Q: The target is a serine hydrolase domain-containing protein from Diaporthales, possibly just one domain of it: MGKPKILCLHGGGTNPDIHQFQSRKLNILIDRKYDLVTPKGIIDCGAGPGMLPFFEGSDFAQWIWDGKGNEEWNNNHEVEHEEWADLPKLVDIYHKQGPFVGIIAFSQGAKVGMHLVKWLQENEPDDALKFFVLICCTSPFRGKRQPGEPGVPAAESITIPSLHLIAEKDEWHNQGEIIVKCFKDPVVIRSQEGHHMPMDNGLNKKIVEFVNQRAAA

The starting design is a 63-residue minibinder: SKDTKEARKLLPEIKKAKGLPPKREKLYDKLKAVVDKIENKKIQEILKDAVKDVKEDIKEDKK

The two are predicted to dock like this:
């Protein structure tokens, strides 16, 4: 009997190794109890914001096409479609590498994780997934649409236990605020950090407490 | 930059060596030596923070 698995979804313009490095403060607290499974995004792309020069030479990836990388990231991302065409590929990864007790996802990874969770709720309501942690989540259409508008889940329509980290210095924190509204009874943690996995030990301990509580339920 | 890439490769190797203390300690010593050679101070500081995390993880393994 192996350790319970958690699906980890990296941000756009990164990869599994980068995500594991950037998540090290959290991962060191939970990887003795959980198997952290971090699949690579399905689209090759350029480096995301903040990746160079430290991660120079990496094979960068993303989940949903929204630009080439660093210099085009904020202004030239393509308009998303109301239906994510590649969701079946993430569903396939979920089934083949599972079963999972939870999801911990960052930025674009959290956005596509929400699409997966909504799909599971609608199509596989008996699935064993117990929690969803969304860190600096971006929203469909980059904050231009509210809950219930085409492409964004209706208010309180996603019922899985969720924890949302909203980093106040994240330039896209407003997008996370929109996503929070889509979940029933969300746990919300606010930090004074930027658009990255949490570095503060107190923040990471709160995430661990949530994960342990939900995995045991 | 060559030392940076080596340091980045050593980090997952140390993680995979969980439960093998002599191997983990050898890899840790190598990581520390590689990081000490890095000339870019901003990159070195990032990796020194990661070295501290590894040291704490190794201590936790011994409990």

What does the site look like?

A: The target offers a hydrophobic patch of Phe21, Pro53, Phe54 and Phe55, with Asp17 and Gln20 nearby. Alongside it, the basic Arg24, Lys25 and Arg32 lie in a helical stretch with Ile28 and Asp31. The binder meets the patch with its first and third helices, and lines up Asp49, Asp53, Asp57 and Asp61 against the basic residues. All structures and binding outcomes here are computed, and none comes from a measurement.

Q: The first round changes the binder's leucine 11 to glutamine, aspartate 49 to methionine and aspartate 57 to glutamate. What happens?

A: The variant scores far below the start and is dropped. It has no reliable modelled pose, so only the old contacts offer clues. Leu11 covers the target's Phe21, Asp49 pairs with its Arg24 and Lys25, and Asp57 with its Arg32. Disturbing hydrophobic and charged contacts together may be too much.

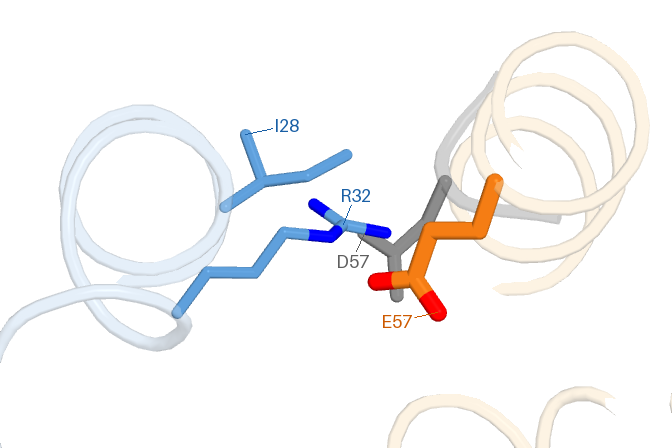
Aspartate 57 to glutamate, overlaid on the earlier pose near Ile28 and Arg32, with the old side chain gray, the new one orange and target residues blue. Only one of the repeated predictions is pictured each time, with dashes for its possible hydrogen bonds; the text follows the consensus of the predictions, so the two can differ.

Q: What about proline 12 to leucine with isoleucine 43 to methionine?

A: The pair is predicted to be beneficial and is carried forward. Pro12 has no lasting contact, whereas leucine reaches the target's Asp17 and generally suits a helix better. Met43 keeps the contact with the target's Phe54 and adds Pro53. Some contacts fade, including a hydrogen bond from the binder's Arg8, and the credit cannot be divided.

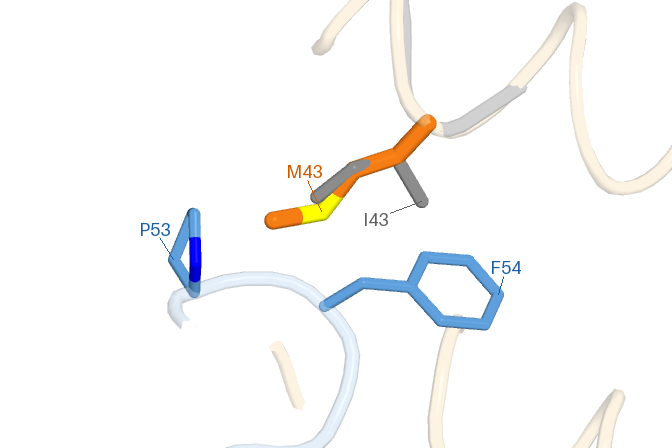
Isoleucine 43 to methionine, beside the target's Pro53 and Phe54.

Q: And lysine 15 to methionine?

A: This is predicted to boost binding, giving a new best design so far. The side chain shifts from the target's Gln20 to its Arg24, where an uncharged chain is plausibly a better neighbour than another positive charge. The binder's Arg8 also regains its hydrogen bond to the Phe54 backbone, and Leu12 reaches the target's Gln20.

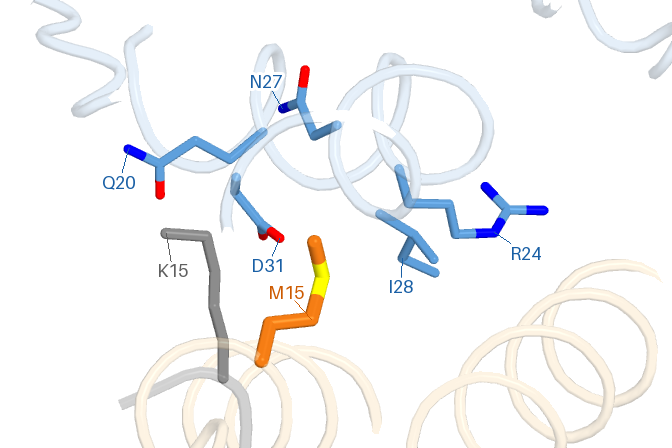
Lysine 15 to methionine, among the target's Gln20, Arg24, Asn27, Ile28 and Asp31.

Q: How does aspartate 61 to glutamine fare?

A: It underperforms in silico and is set aside. Aspartate forms a salt bridge with the target's Arg32, which the neutral glutamine only grazes. That suggests the charge matters here.

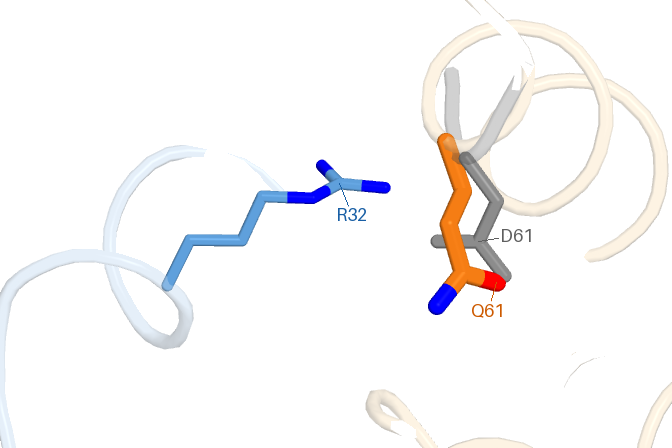
Aspartate 61 to glutamine, next to the target's Arg32.

Q: Suppose leucine 12 goes to phenylalanine, and aspartates 53 and 57 to asparagine?

A: The combination is predicted to be very harmful and is not kept. Phe12 trades the target's Gln20 for Phe55. Asn53 loses the salt bridges to the target's Arg24 and Lys25, and Asn57 loses the one to Arg32, hydrogen bonding to Asp31 instead. Asparagine has roughly aspartate's shape, so lost charge is a likely cause, though Phe12 may contribute.

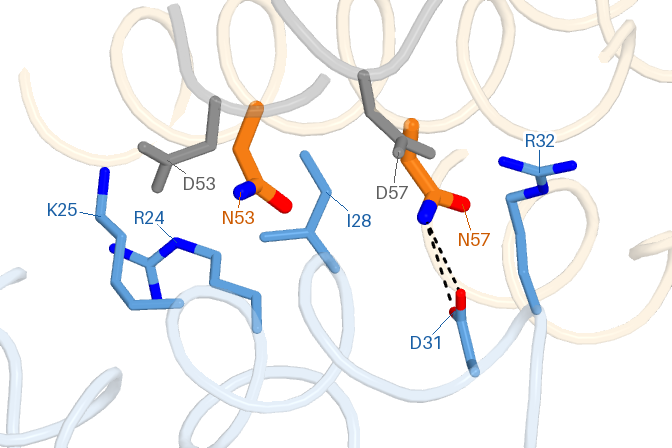
Aspartates 53 and 57 to asparagine, facing the target's Arg24, Lys25, Ile28, Asp31 and Arg32.

Q: What does lysine 48 to arginine do?

A: It is predicted to be neutral, and lysine stays. The charge is conserved, and neither side chain engages the target consistently.

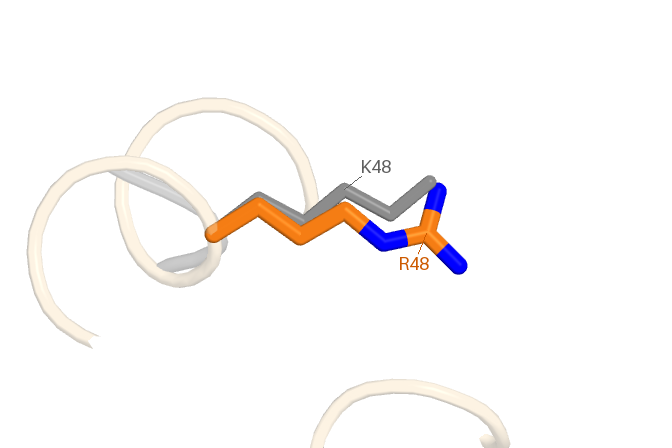
Lysine 48 to arginine, with no target residue near enough to show.

Q: And aspartate 49 to lysine?

A: It is predicted to diminish binding, so aspartate remains. The salt bridges to the target's Arg24 and Lys25 give way to a glancing contact with Arg24, as expected when a positive side chain faces positive partners.

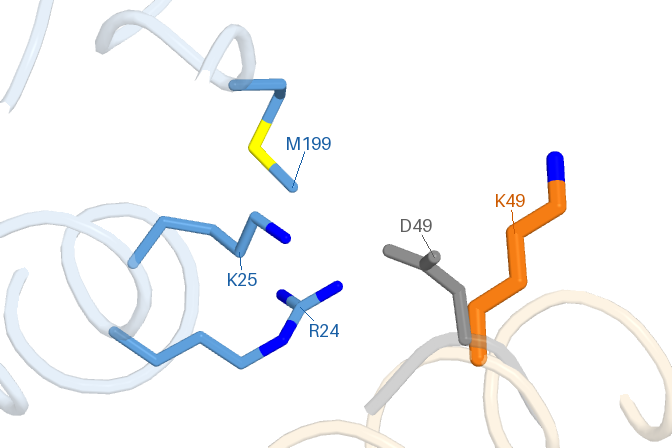
Aspartate 49 to lysine, near the target's Arg24, Lys25 and Met199.

Q: What of leucine 12 to tyrosine, methionine 43 to valine and aspartate 49 to tyrosine?

A: Together they score below the best design so far and are discarded. Tyr12 keeps the target's Asp17 but not Gln20, the shorter Val43 keeps Phe54 but not Pro53, and Tyr49 forms no salt bridges. The binder's Ile46 and Leu47 also slip off the target's Phe21. Any of these losses could matter.

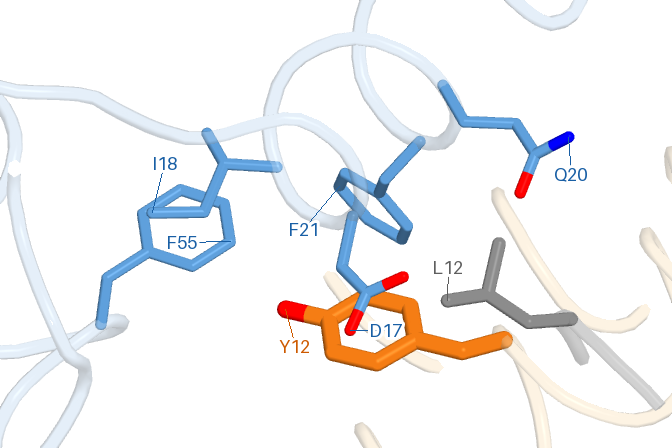
Leucine 12 to tyrosine, among the target's Asp17, Ile18, Gln20, Phe21 and Phe55.

Q: How about lysine 18 to arginine, isoleucine 46 to leucine and aspartate 57 to leucine?

A: This set is predicted to be strongly deleterious and goes no further. The binder's Arg18 preserves the salt bridge to the target's Asp31, while Leu46 holds Phe54 but loses Phe21. Leu57 still rests against the target's Ile28 but gives up both the salt bridge and the backbone hydrogen bond to Arg32, a plausible part of the cost.

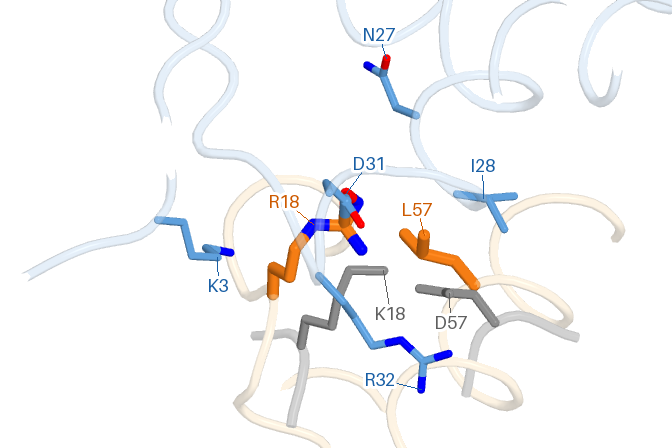
Lysine 18 to arginine and aspartate 57 to leucine, with the target's Lys3, Asn27, Ile28, Asp31 and Arg32.

Q: What follows from leucine 11 to valine, proline 21 to valine and glutamate 45 to alanine?

A: The variant outperforms the best design so far in silico and takes its place. Val11 keeps leucine's contact with the target's Phe21, and the binder's Leu12 now touches that ring too. Binder positions 21 and 45 have no lasting target contact before or after. A snugger fit around the ring is possible, but so is an indirect effect through the binder's helices.

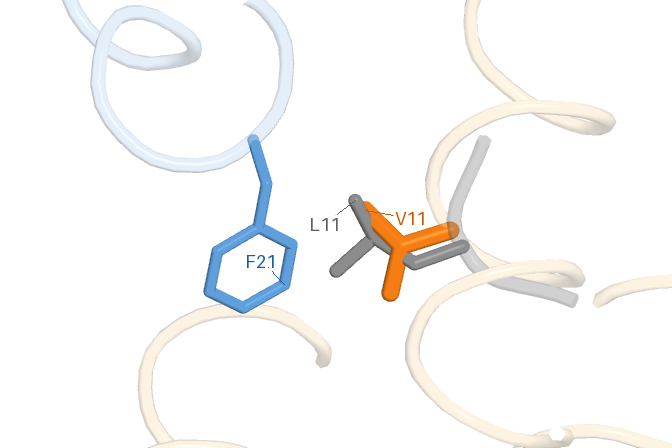
Leucine 11 to valine, against the target's Phe21.

Q: And alanine 50 to lysine with aspartate 57 to glutamate?

A: They are predicted to diminish binding sharply and are rejected. The complex cannot be modelled with confidence. Ala50 nestles against the target's Phe21 and Arg24, where a long, charged chain probably has little room. Glu57 keeps its charge, but its extra length might upset the pairing with the target's Arg32.

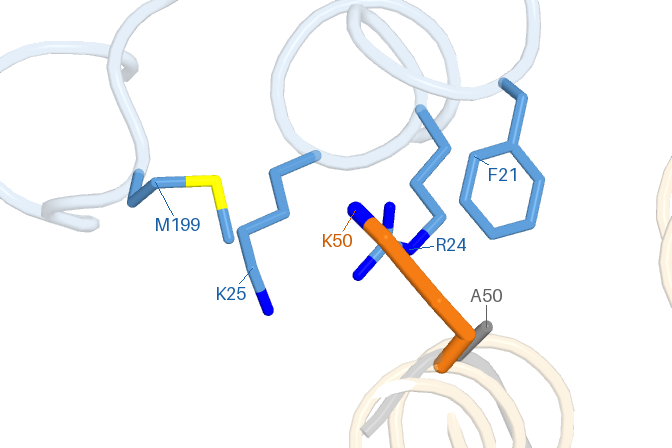
Alanine 50 to lysine, overlaid on the earlier pose near the target's Phe21, Arg24, Lys25 and Met199.

Q: What if the binder's arginine 8 goes to lysine, leucine 12 to valine and arginine 24 to methionine?

A: That is predicted to be harmful, and the design stays as it is. Lys8 preserves arginine's contacts with the target's Phe21, Phe54 and Phe55, hydrogen bond included. The smaller Val12 loses the target's Asp17, while Met24 removes a positive charge near its Arg32, which ought to help. The contacts explain little beyond Val12's shorter reach.

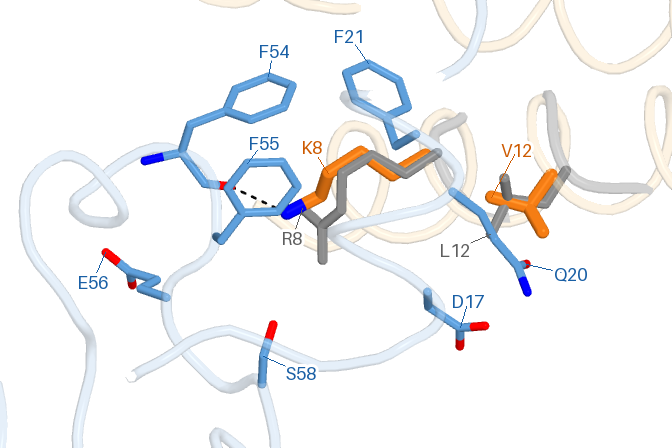
Arginine 8 to lysine and leucine 12 to valine, with the target's Asp17, Gln20, Phe21, Phe54, Phe55, Glu56 and Ser58.

Q: How do leucine 12 to serine and alanine 50 to glutamate turn out?

A: They score far below the best design so far and are left behind, with no trustworthy pose. Serine is probably too small and polar to replace leucine against the target's Asp17, Gln20 and Phe21. Glutamate might seem suited to the target's Arg24, but it also brings bulk and charge up against Phe21.

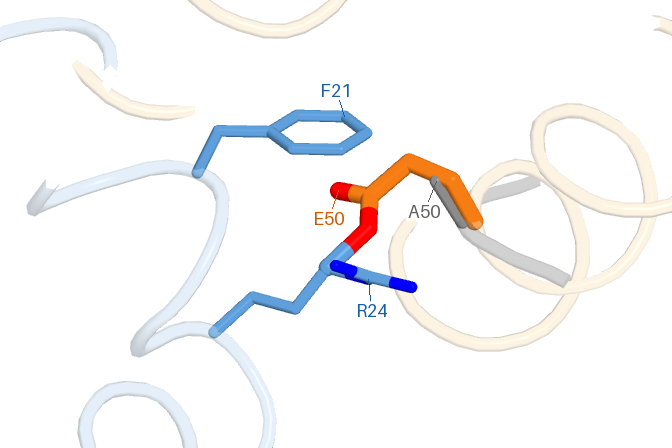
Alanine 50 to glutamate, beside the target's Phe21 and Arg24.

Q: What about arginine 8 to phenylalanine, methionine 43 to threonine and valine 51 to isoleucine?

A: The trio is predicted to be harmless but no better, so it is not adopted. Phe8 gives up the target's Phe54 and the hydrogen bond, keeps Phe21 and Phe55, and gains Asp17 and Ile18. Thr43 touches the target's Phe54 but not Pro53, and position 51 stays out of the interface. Gains and losses may cancel.

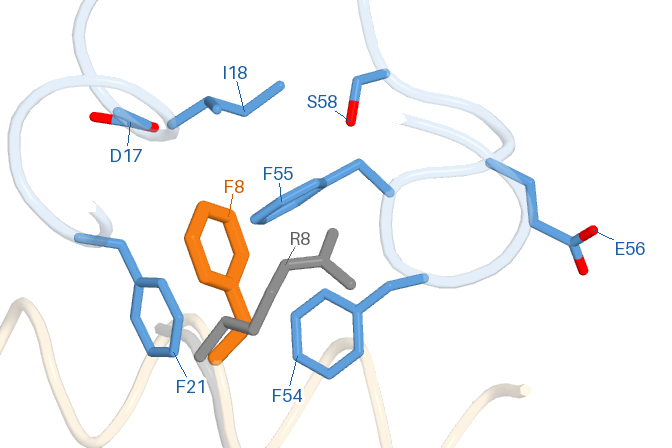
Arginine 8 to phenylalanine, among the target's Asp17, Ile18, Phe21, Phe54, Phe55, Glu56 and Ser58.

Q: And aspartates 53 and 57 to asparagine, with leucine 12 unchanged?

A: The pair underperforms badly in silico and is dropped. Asn53 hydrogen bonds to the target's Arg24 and touches Lys25, and Asn57 stays against Ile28, but their salt bridges are gone. These substitutions thus suffice for a large predicted loss without Phe12, though their separate shares are unknown.

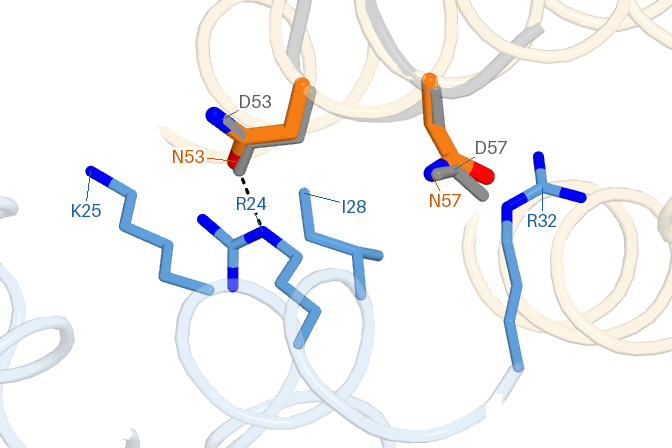
Aspartates 53 and 57 to asparagine, opposite the target's Arg24, Lys25, Ile28 and Arg32.

Q: What comes of lysine 18 to arginine with isoleucine 46 to valine?

A: Conservative as they look, they are predicted to be severely deleterious and are not retained. No dependable pose emerges. The binder's Lys18 pairs with the target's Asp31 close to Arg32, where arginine may fit less well, and valine may cover the target's Phe54 less fully than Ile46. Neither is tested alone.

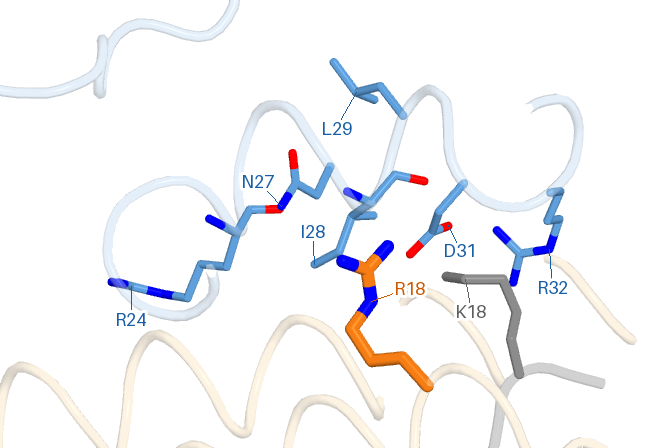
Lysine 18 to arginine, overlaid on the earlier pose by the target's Arg24, Asn27, Ile28, Leu29, Asp31 and Arg32.

Q: And methionine 43 to phenylalanine?

A: It scores about level with the best design so far, so methionine stays. The ring lies against the same target residues, Pro53 and Phe54, and the binder's Met15 picks up Ile28. Either large hydrophobic side chain seems to serve.

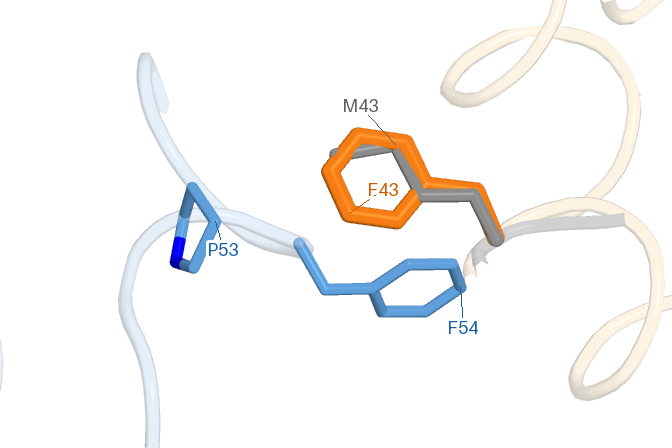
Methionine 43 to phenylalanine, against the target's Pro53 and Phe54.

Q: Which design is best overall?

A: The one from round ten, which scores far above the start and has a confidently predicted interface. It carries Val11, Leu12, Met15, Val21, Met43 and Ala45: SKDTKEARKLVLEIMKAKGLVPKREKLYDKLKAVVDKIENKKMQAILKDAVKDVKEDIKEDKK

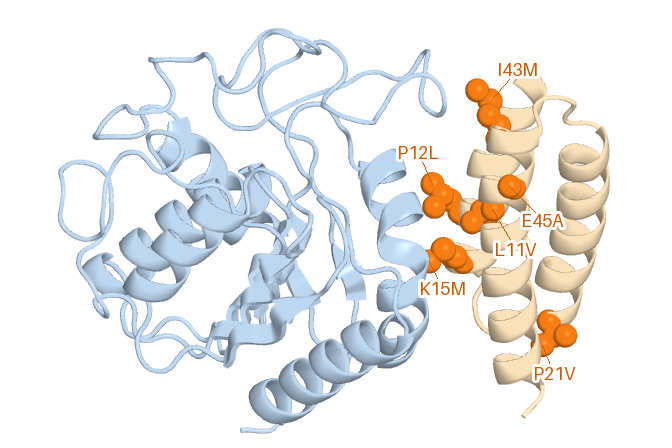
The whole final complex, with the target pale blue, the binder pale orange and the side chains that differ from the start as orange spheres.

Q: What does this target want from a binder?

A: The predictions favor hydrophobic cover for the target's Phe21 and Phe54, next to a row of acids facing its Arg24, Lys25 and Arg32. On the binder, the cover comes from Val11, Leu12, Ile46, Leu47, a small Ala50 and methionine or phenylalanine at 43, with Arg8 alongside, although position 8 appears flexible. Methionine is preferred to lysine at 15, beside the target's Arg24. The acids are aspartates at 49, 53, 57 and 61, while Lys18 pairs with the target's Asp31.

Above all, the predictions argue against neutralizing or reversing those acids. Long, charged side chains at 50 and replacements for Leu12, Lys18 or Ile46 also look risky, as does glutamate at 57, though that evidence comes only from combined substitutions.